The target is a DUF4129 domain-containing protein from Thiothrix.

Target sequence: MTPRREREALEHQLYRRFCAALAKRGVLREPGDAPGVFAAQAAEALPAVAGVIREFTQVYEGICYAPSADGQQATRRLKALLGKLR

Starting binder sequence: MREEAVRELREILEELEREARENPDPDIRELYEDFRDNYEEMVHAVREDPEELRDLREYFRLLFNKQYKDNPTVRRIIEKILRALS

Folding the sequences together gives this model.
Amino acid sequence: MTPRREREALEHQLYRRFCAALAKRGVLREPGDAPGVFAAQAAEALPAVAGVIREFTQVYEGICYAPSADGQQATRRLKALLGKLR
Amino acid sequence: MREEAVRELREILEELEREARENPDPDIRELYEDFRDNYEEMVHAVREDPEELRDLREYFRLLFNKQYKDNPTVRRIIEKILRALS
């Protein structure tokens, strides 16, 4: 099974772009923060997009911890949610 | 300054807009929206930020391999994107 590298790399890239989008809105992730911890902080700071922040993080964590057969759909959802923050 | 690459990015955007209008393939629509949403970052990276340029090249390579590898129209357009970002 070789696709694990590609899935992790793409979702990691998307997460970095998610963090950068939140940084432009004034919310910075601290080194070492788990994605769920950061999502809670960011959702409190940015209530208008809290749902987008939480869903992005939940989908991302699902890819990282329980890779499913439908990784393409999950990645497409991450892209859509990131677009709502940009 | 890489103004030739900036012109290539503009041409790709126009090609994708045309394809998304004329081609009912949902993959094309998806790629157009993704390219459009990243367009200003790509122009900035081409001009001023080689680390972001490298990240954007890797993003589109991973995106193709993860989501569009069986779509020859998308393959052709992503090859143009990768050349413009090289």
């Amino acid at each position: 099974m070789t696709p694990r590298r590609e899935r992790e790399a793409l979702e990691h890239q998307l997460y970095r772009r998610f963090c950068a989008a939140l940084a432009k809105r004034g919310v910075l992730r601290e080194p070492g923060d788990a994605p769920g911890v950061f999502a809670a902080q960011a959702a409190e700071a940015l209530p208008a997009v809290a749902g987008v922040i939480r869903e992005f993080t939940q989908v991302y964590e699902g890819i990282c911890y329980a890779p499913s057969a439908d990784g393409q759909q999950a990645t497409r959802r991450l892209k859509a949610l990131l677009g709502k923050l940009r | 300054m890489r103004e030739e690459a900036v012109r290539e990015l503009r041409e790709i955007l126009e090609e994708l807009e045309r394809e998304a209008r004329e081609n009912p393939d949902p993959d094309i629509r998806e790629l157009y929206e993704d390219f459009r949403d990243n367009y200003e970052e790509m122009v900035h990276a081409v001009r001023e930020d080689p680390e972001e340029l490298r990240d954007l090249r890797e993003y589109f390579r991973l995106l193709f391999n993860k989501q569009y590898k069986d779509n020859p129209t998308v393959r052709r357009i992503i090859e143009k994107i990768l050349r413009a970002l090289s």

All structures and effects described here were computed rather than measured, with each outcome drawn from a comparison of predicted interfaces.

## Step 1: Leu62Asp

Leu62, on the binder's third helix, rested against the target's Leu10. When Leu62Asp was modeled, the complex was destabilized, and the starting sequence remained the working design. The variant could not be placed on the target with confidence. Aspartate probably suited this spot poorly because a charge gives up favorable contact with water and gains little from a neighboring leucine.

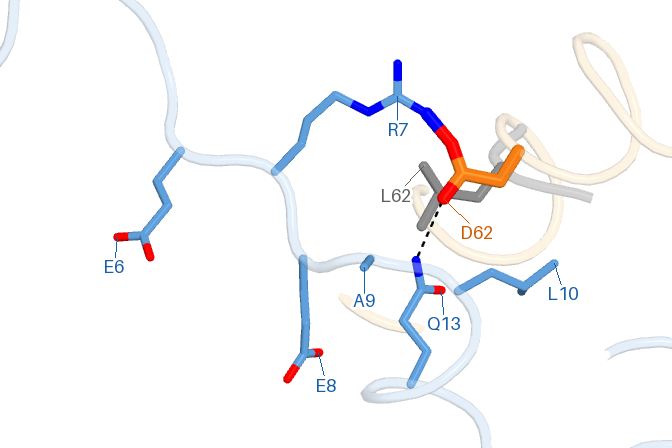
Leu62Asp near the target's Leu10 and Gln13, with the old side chain in gray, the new one in orange and target residues in blue. Each close-up shows one of several predicted models, with close polar atoms joined by dashes; some don't hold up in repeat predictions, and the text doesn't count them.

## Step 2: Asn38Asp

Asn38, on the binder's second helix, hydrogen-bonded to the target's Arg17. The Asn38Asp variant was predicted to be neither stronger nor weaker as a binder, and it was not kept. Asp38 formed salt bridges with the target's Arg17, Lys79 and Arg86, but hydrogen bonds from binder Asp55 to target Gln13 and from binder Gln67 to target Gln72 disappeared. The gains and losses may have canceled.

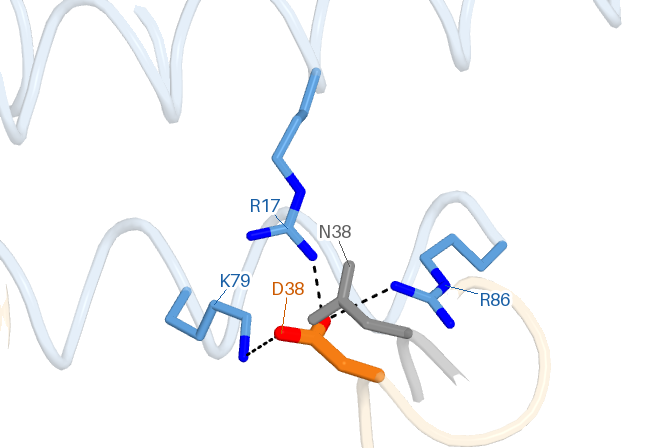
Asn38Asp with the target's Arg17, Lys79 and Arg86.

## Step 3: Glu41Leu, Glu58Asp and Leu63Val

On the binder's second helix, Glu41 formed salt bridges with the target's Arg17 and Lys24. On the third, Glu58 grazed the target's Gln13 and Leu63 lay against its Lys79. With all three mutations, the predicted interaction was essentially undisturbed, and the working design stayed as it was.

Leu41 only brushed Arg17, Asp58 still grazed Gln13, and Val63 settled against the target's Leu10. Binder residues Asn38 and Gln67 each lost a hydrogen bond. Either the Glu41 salt bridges were worth little, or the new hydrophobic contact made up for them.

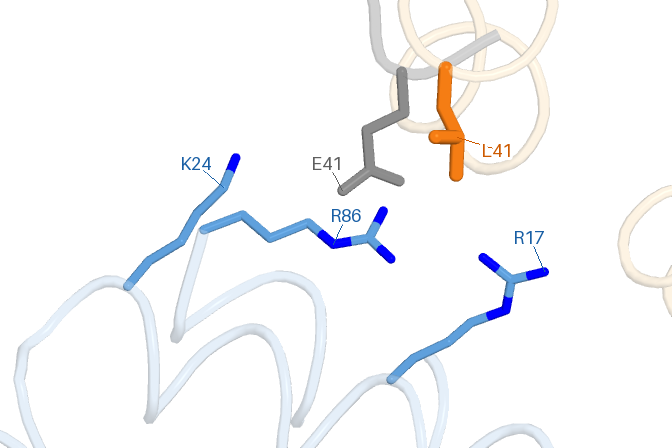
Glu41Leu with the target's Arg17, Lys24 and Arg86.

## Step 4: Asp27Ala

Asp27, on the binder's second helix, made a salt bridge with the target's Arg76. Carrying Asp27Ala, the binder was expected to bind less readily, so the mutation was dropped. No reliable binding arrangement emerged. Alanine cannot pair with arginine, and this design may have relied on that pairing to hold the helix against the target.

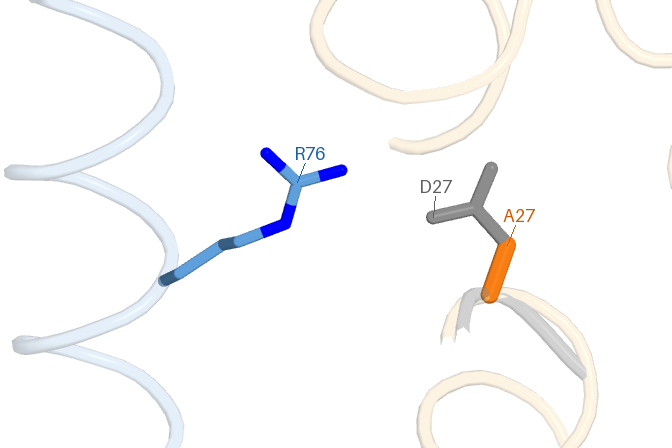
Asp27Ala near the target's Arg76, with the variant laid onto the earlier design's pose.

## Step 5: Asp34Ser

Asp34, further along the same binder helix, made only glancing contact with the target's Lys79. Modeling Asp34Ser gave a less stable complex, and the working design was unchanged. The variant's position on the target was uncertain. So faint a contact hardly explains the result, although an acid can attract nearby basic residues without touching them, and serine is uncharged.

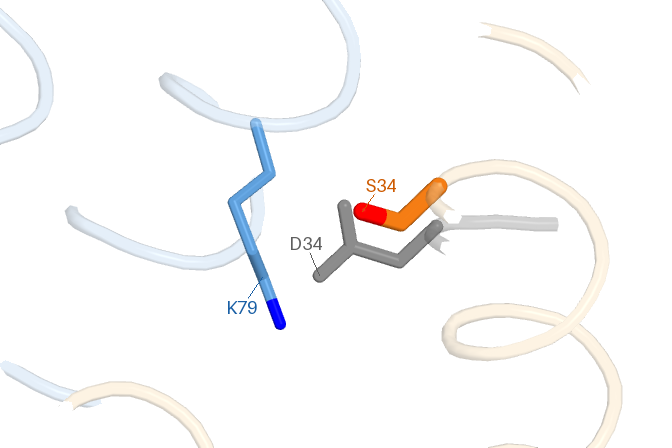
Asp34Ser near the target's Lys79.

## Step 6: Leu62Glu

This step returned to the binder's Leu62 and its contact with the target's Leu10. The Leu62Glu variant was the weaker predicted binder and was set aside. As with aspartate, no dependable placement was found. Glutamate's extra length did not help, suggesting that the trouble with both acids lay in replacing a hydrophobic contact with a charge.

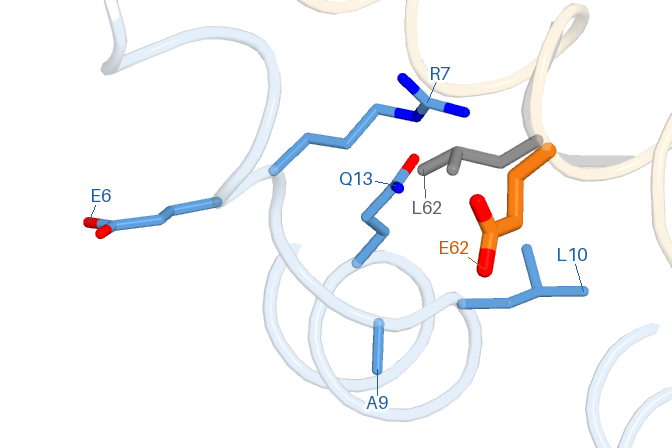
Leu62Glu near the target's Ala9, Leu10 and Gln13.

## Step 7: Glu30Tyr

Glu30, on the binder's second helix, lay along the target's Arg76 and formed a salt bridge with it. Glu30Tyr undermined the modeled interaction and was not carried forward. The prediction left the variant's contacts unresolved. A bulky, rigid ring may have fitted beside Arg76 less easily than a flexible chain, and the salt bridge was no longer possible.

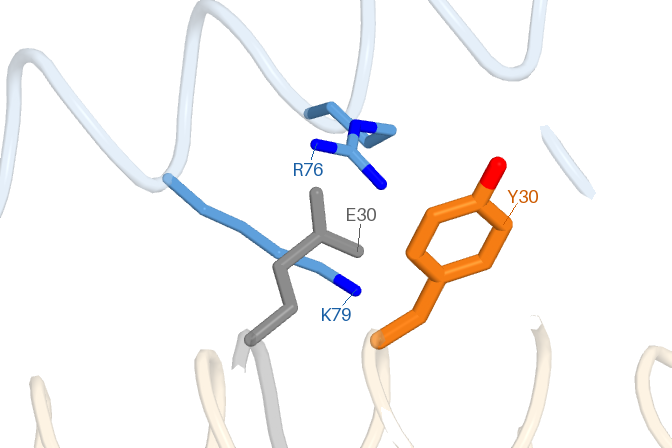
Glu30Tyr near the target's Arg76 and Lys79.

## Step 8: Asn38Asp, Tyr59Thr and Phe60Tyr

The binder's Asn38 hydrogen-bonded to the target's Arg17. On the third binder helix, Tyr59 lay across the target's Leu10, Gln13 and Leu14, while Phe60 had no consistent contact. With these mutations, the binder was predicted to bind more readily, and it became the working design.

Asp38 formed a salt bridge with Arg17, Thr59 hydrogen-bonded to the same arginine, and Tyr60 stayed out of contact. Binder Glu52 paired with target Lys24, and binder Glu58 and Leu62 closed against Gln13. Meanwhile, binder Lys66 left Leu10, and binder Gln67 and Tyr68 each lost a hydrogen bond. A smaller residue at 59 may have let the helix settle differently. Asn38Asp alone had been neutral, but this step could not assign the gain to any one mutation.

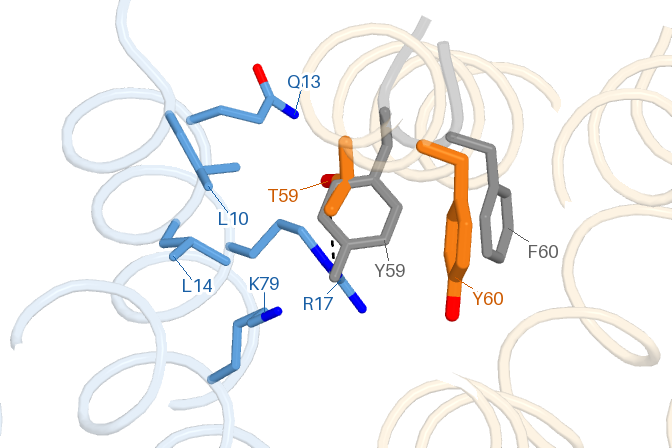
Tyr59Thr and Phe60Tyr with the target's Leu10, Gln13, Leu14, Arg17 and Lys79.

## Step 9: Lys66Tyr

Lys66, toward the end of the binder's third helix, now only brushed the target's Arg7. When Lys66Tyr was modeled, the complex was stabilized, and this variant became the working design.

Tyr66 nestled among the target's Glu6, Arg7, Leu10, Gly71 and Gln72, and made hydrogen bonds with Gln72 that involved the backbone. Elsewhere, binder Leu62 reached target Ala9, binder Glu41 paired with target Lys24, and binder Thr59 shifted its hydrogen bond from Arg17 to Gln13. The ring probably filled space between two target helices that lysine had used poorly, while also removing a positive charge near Arg7.

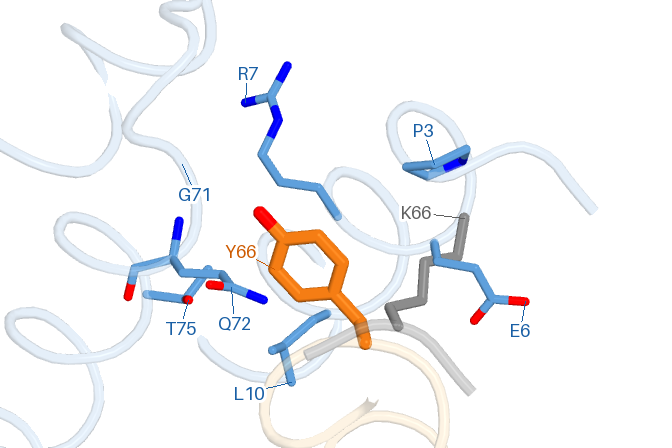
Lys66Tyr with the target's Glu6, Arg7, Leu10, Gly71 and Gln72.

## Step 10: Phe64Arg

Phe64, on the binder's third helix, had no lasting contact with the target. The Phe64Arg variant showed about the same predicted binding strength and was not adopted. Arg64 also stayed clear of the target, though the salt bridge from binder Glu41 to target Lys24 was lost. Even this large chemical change seemed to matter little away from the interface.

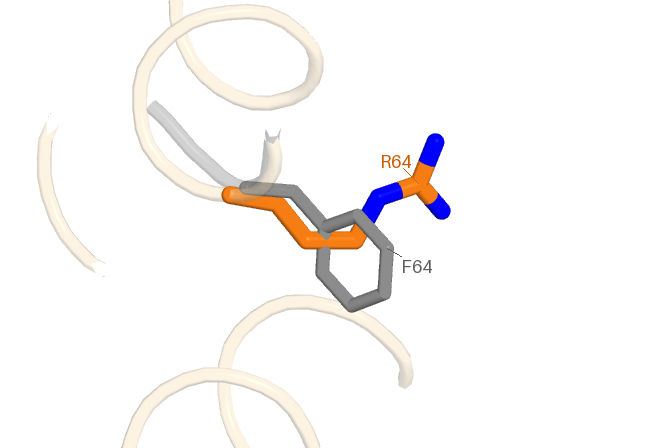
Phe64Arg, with no target residue close enough to be drawn.

## Step 11: Glu30Lys

In the working design, the binder's Glu30 lay against the target's Arg76 and formed salt bridges with Arg76 and Lys79. Glu30Lys reinforced the computed interaction and was carried forward.

Lys30 still lay along Arg76 and made a backbone hydrogen bond with it. The binder's Asp34 moved its salt bridge from Lys79 to Arg76 and gained a backbone hydrogen bond with Lys79, while binder Asp37 met target Gly83. The salt bridges from binder Asp27 to Arg76 and binder Glu41 to Lys24 were lost. Charge alone would not predict a benefit from lysine beside arginine. More likely, its flexible chain preserved the packing, as tyrosine may not have done, while the helix found a better fit with Asp34 supplying the negative charge.

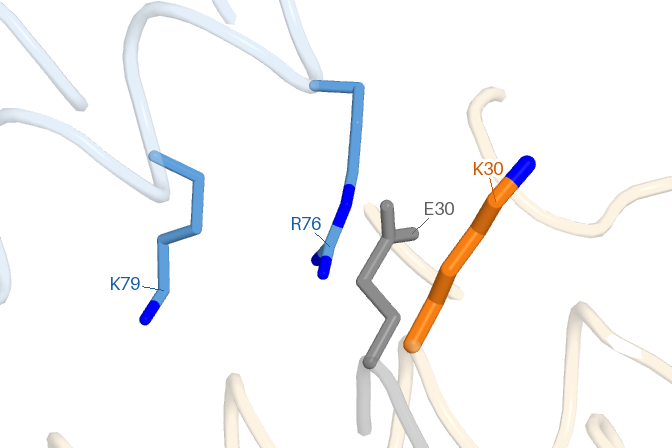
Glu30Lys with the target's Arg76 and Lys79.

## Step 12: Lys30Ile, Glu41Trp and Glu58His

The binder's Lys30 packed and hydrogen-bonded with the target's Arg76, Glu41 paired with the target's Arg17, and Glu58 rested on its Gln13. With all three replaced, the binder was expected to bind far less readily, and the working design was retained. No trustworthy arrangement was found for the complex. A branched residue at 30, a large ring at 41 and the loss of two acids could each have contributed, but their effects could not be separated.

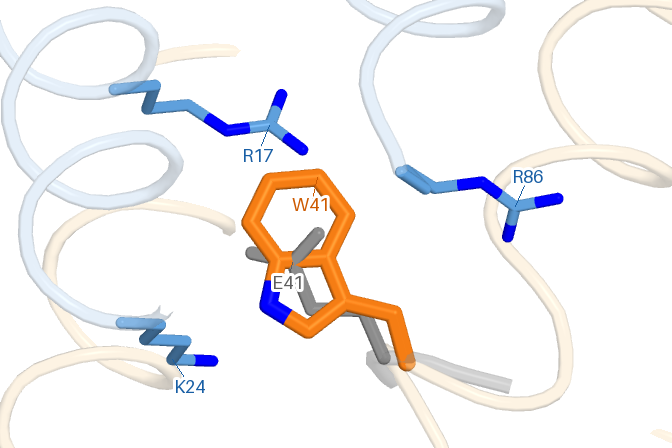
Glu41Trp near the target's Arg17, Lys24 and Arg86, with the variant laid onto the earlier design's pose.

## Step 13: Arg36Gln, Glu40Asp and Leu56Phe

On the binder's second helix, Arg36 had no regular target contact and Glu40 grazed the target's Arg86. Leu56, on the third, grazed the target's Arg17. When these mutations were modeled together, the complex was greatly destabilized, and none was kept.

Gln36 and Asp40 made no consistent contact, while Phe56 pressed against Arg17. The binder's Asp27 and Glu41 regained salt bridges, but its Asp34 lost its bonds to target Arg76 and Lys79. Binder Lys30 lost its hydrogen bond and sat with its positive charge close to Arg76. That disruption may explain the decline, though which mutation caused it was unclear.

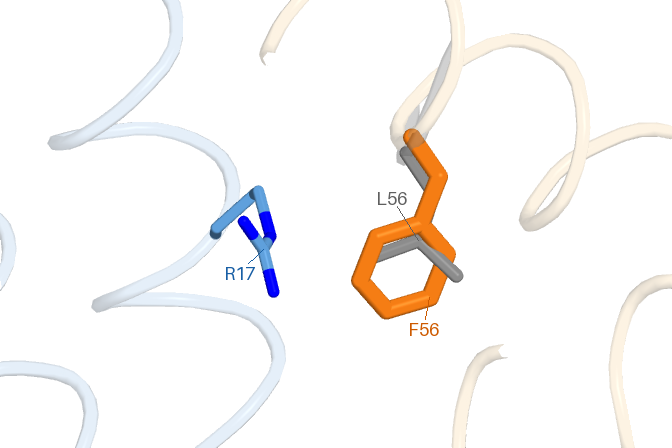
Leu56Phe with the target's Arg17.

## Step 14: Glu41Asp, Thr59Tyr and Gln67Ala

The binder's Glu41 and Thr59 both engaged the target's Arg17, by a salt bridge and a hydrogen bond respectively. Binder Gln67 lay against the target's Gln72 and Arg76 and hydrogen-bonded with Gln72 and Thr75. The variant with all three mutations was a much weaker predicted binder and was discarded.

Asp41 paired with the target's Arg17 and Arg86, and Tyr59 covered its Leu10, Gln13, Leu14 and Lys79, but Ala67 lost its hold on the target. Binder Lys30 and Asp34 also let go of Arg76. New contacts, including salt bridges from binder Asp34 and Asp49, apparently could not offset the losses around Gln72 and Arg76.

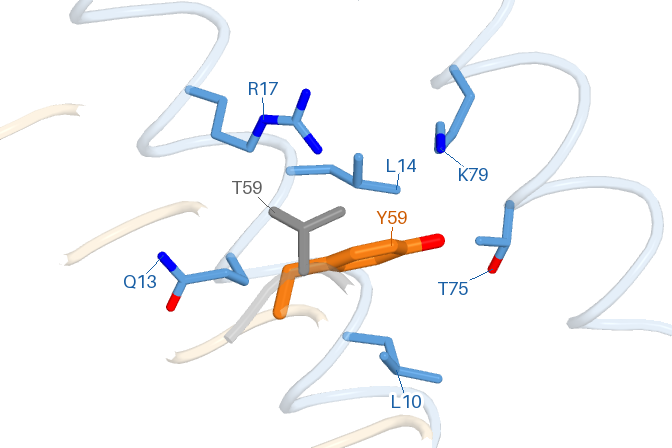
Thr59Tyr with the target's Leu10, Gln13, Leu14, Arg17 and Lys79.

## Step 15: Lys30Tyr, Asp38Trp and Glu58Asn

The binder's Lys30 lay along the target's Arg76, Asp38 formed salt bridges with the target's Arg17 and Lys79, and Glu58 rested on its Gln13. These mutations severely undermined the modeled interaction, leaving the working design in place. The variant had no convincing position on the target. Tyrosine at 30 had already fared poorly alone, and tryptophan at 38 put a large neutral ring where a small acid had matched basic neighbors. Either could have contributed, as could Asn58.

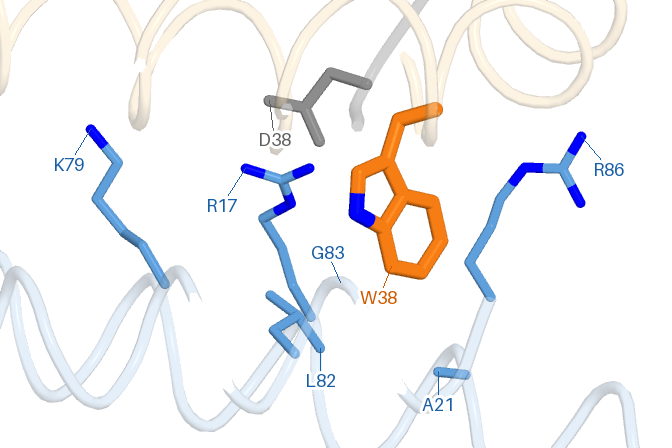
Asp38Trp near the target's Arg17, Lys79, Leu82, Gly83 and Arg86.

## Step 16: Thr59Tyr

Here the binder's Thr59, hydrogen-bonded to the target's Arg17, was changed on its own. With Thr59Tyr, the binder was predicted to bind less readily, so threonine stayed.

Tyr59 spread over the target's Leu10, Gln13, Leu14 and Lys79, and the binder shifted. Its Lys30 moved from target Arg76 to Gln72, and its Asp34 lost the salt bridge to Arg76, although its Glu33 came to rest against that arginine. The ring touched more of the target but probably displaced more useful contacts. This supported a role for Thr59 in the gain at step 8.

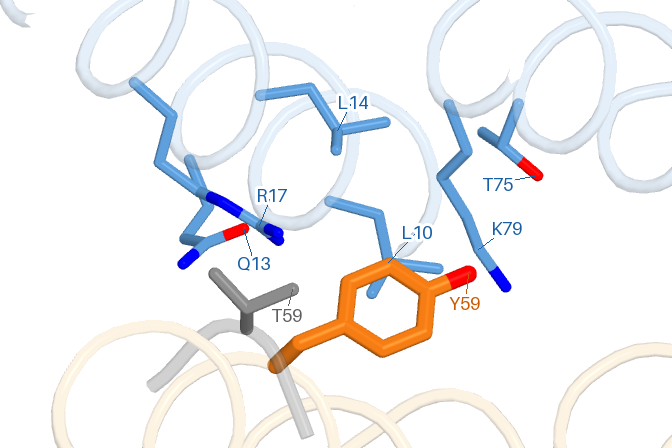
Thr59Tyr alone, with the target's Leu10, Gln13, Leu14, Arg17 and Lys79.

## The final design

The best design overall came from step 11 and carried Glu30Lys, Asn38Asp, Tyr59Thr, Phe60Tyr and Lys66Tyr. Its interface was modeled with confidence, and its predicted binding was far better than that of the starting design.

Final binder sequence: MREEAVRELREILEELEREARENPDPDIRKLYEDFRDDYEEMVHAVREDPEELRDLRETYRLLFNYQYKDNPTVRRIIEKILRALS

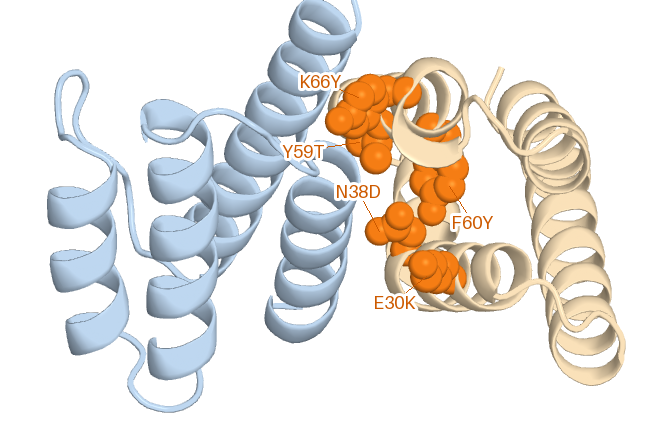
The whole final complex, with the target in pale blue, the binder in pale orange and the side chains that differ from the start as orange spheres.

## What the target wants from a binder

The predictions favored a binder whose third helix packs closely around the target's Leu10. That meant leucine at binder positions 62 and 63, and tyrosine at 66 to reach the target's Glu6, Arg7, Gly71 and Gln72. Position 59 did better with a small, polar threonine facing Arg17 than with tyrosine. Binder Gln67 linked the target's Gln72, Thr75 and Arg76, although its importance was never tested alone.

Elsewhere, the favored design met a basic surface with acids. Binder Glu33 and Asp34 paired with target Arg76, Asp38 with Arg17 and Lys79, Glu41 with Arg17, Glu52 with Lys24, and Asp55 with Arg16. Position 30 was the exception, where a flexible lysine along Arg76 was preferred to glutamate.

The predictions argued against acids at binder position 62, tyrosine at 30 or 59, and, at least in the starting design, Asp27Ala or Asp34Ser. Tryptophan at 38 or 41 appeared only in combinations that fared very poorly, so it remained suspect. Added contacts were not enough in themselves: the favored design engaged the target's Leu10 and Arg17 while keeping its hold on Gln72 and Arg76.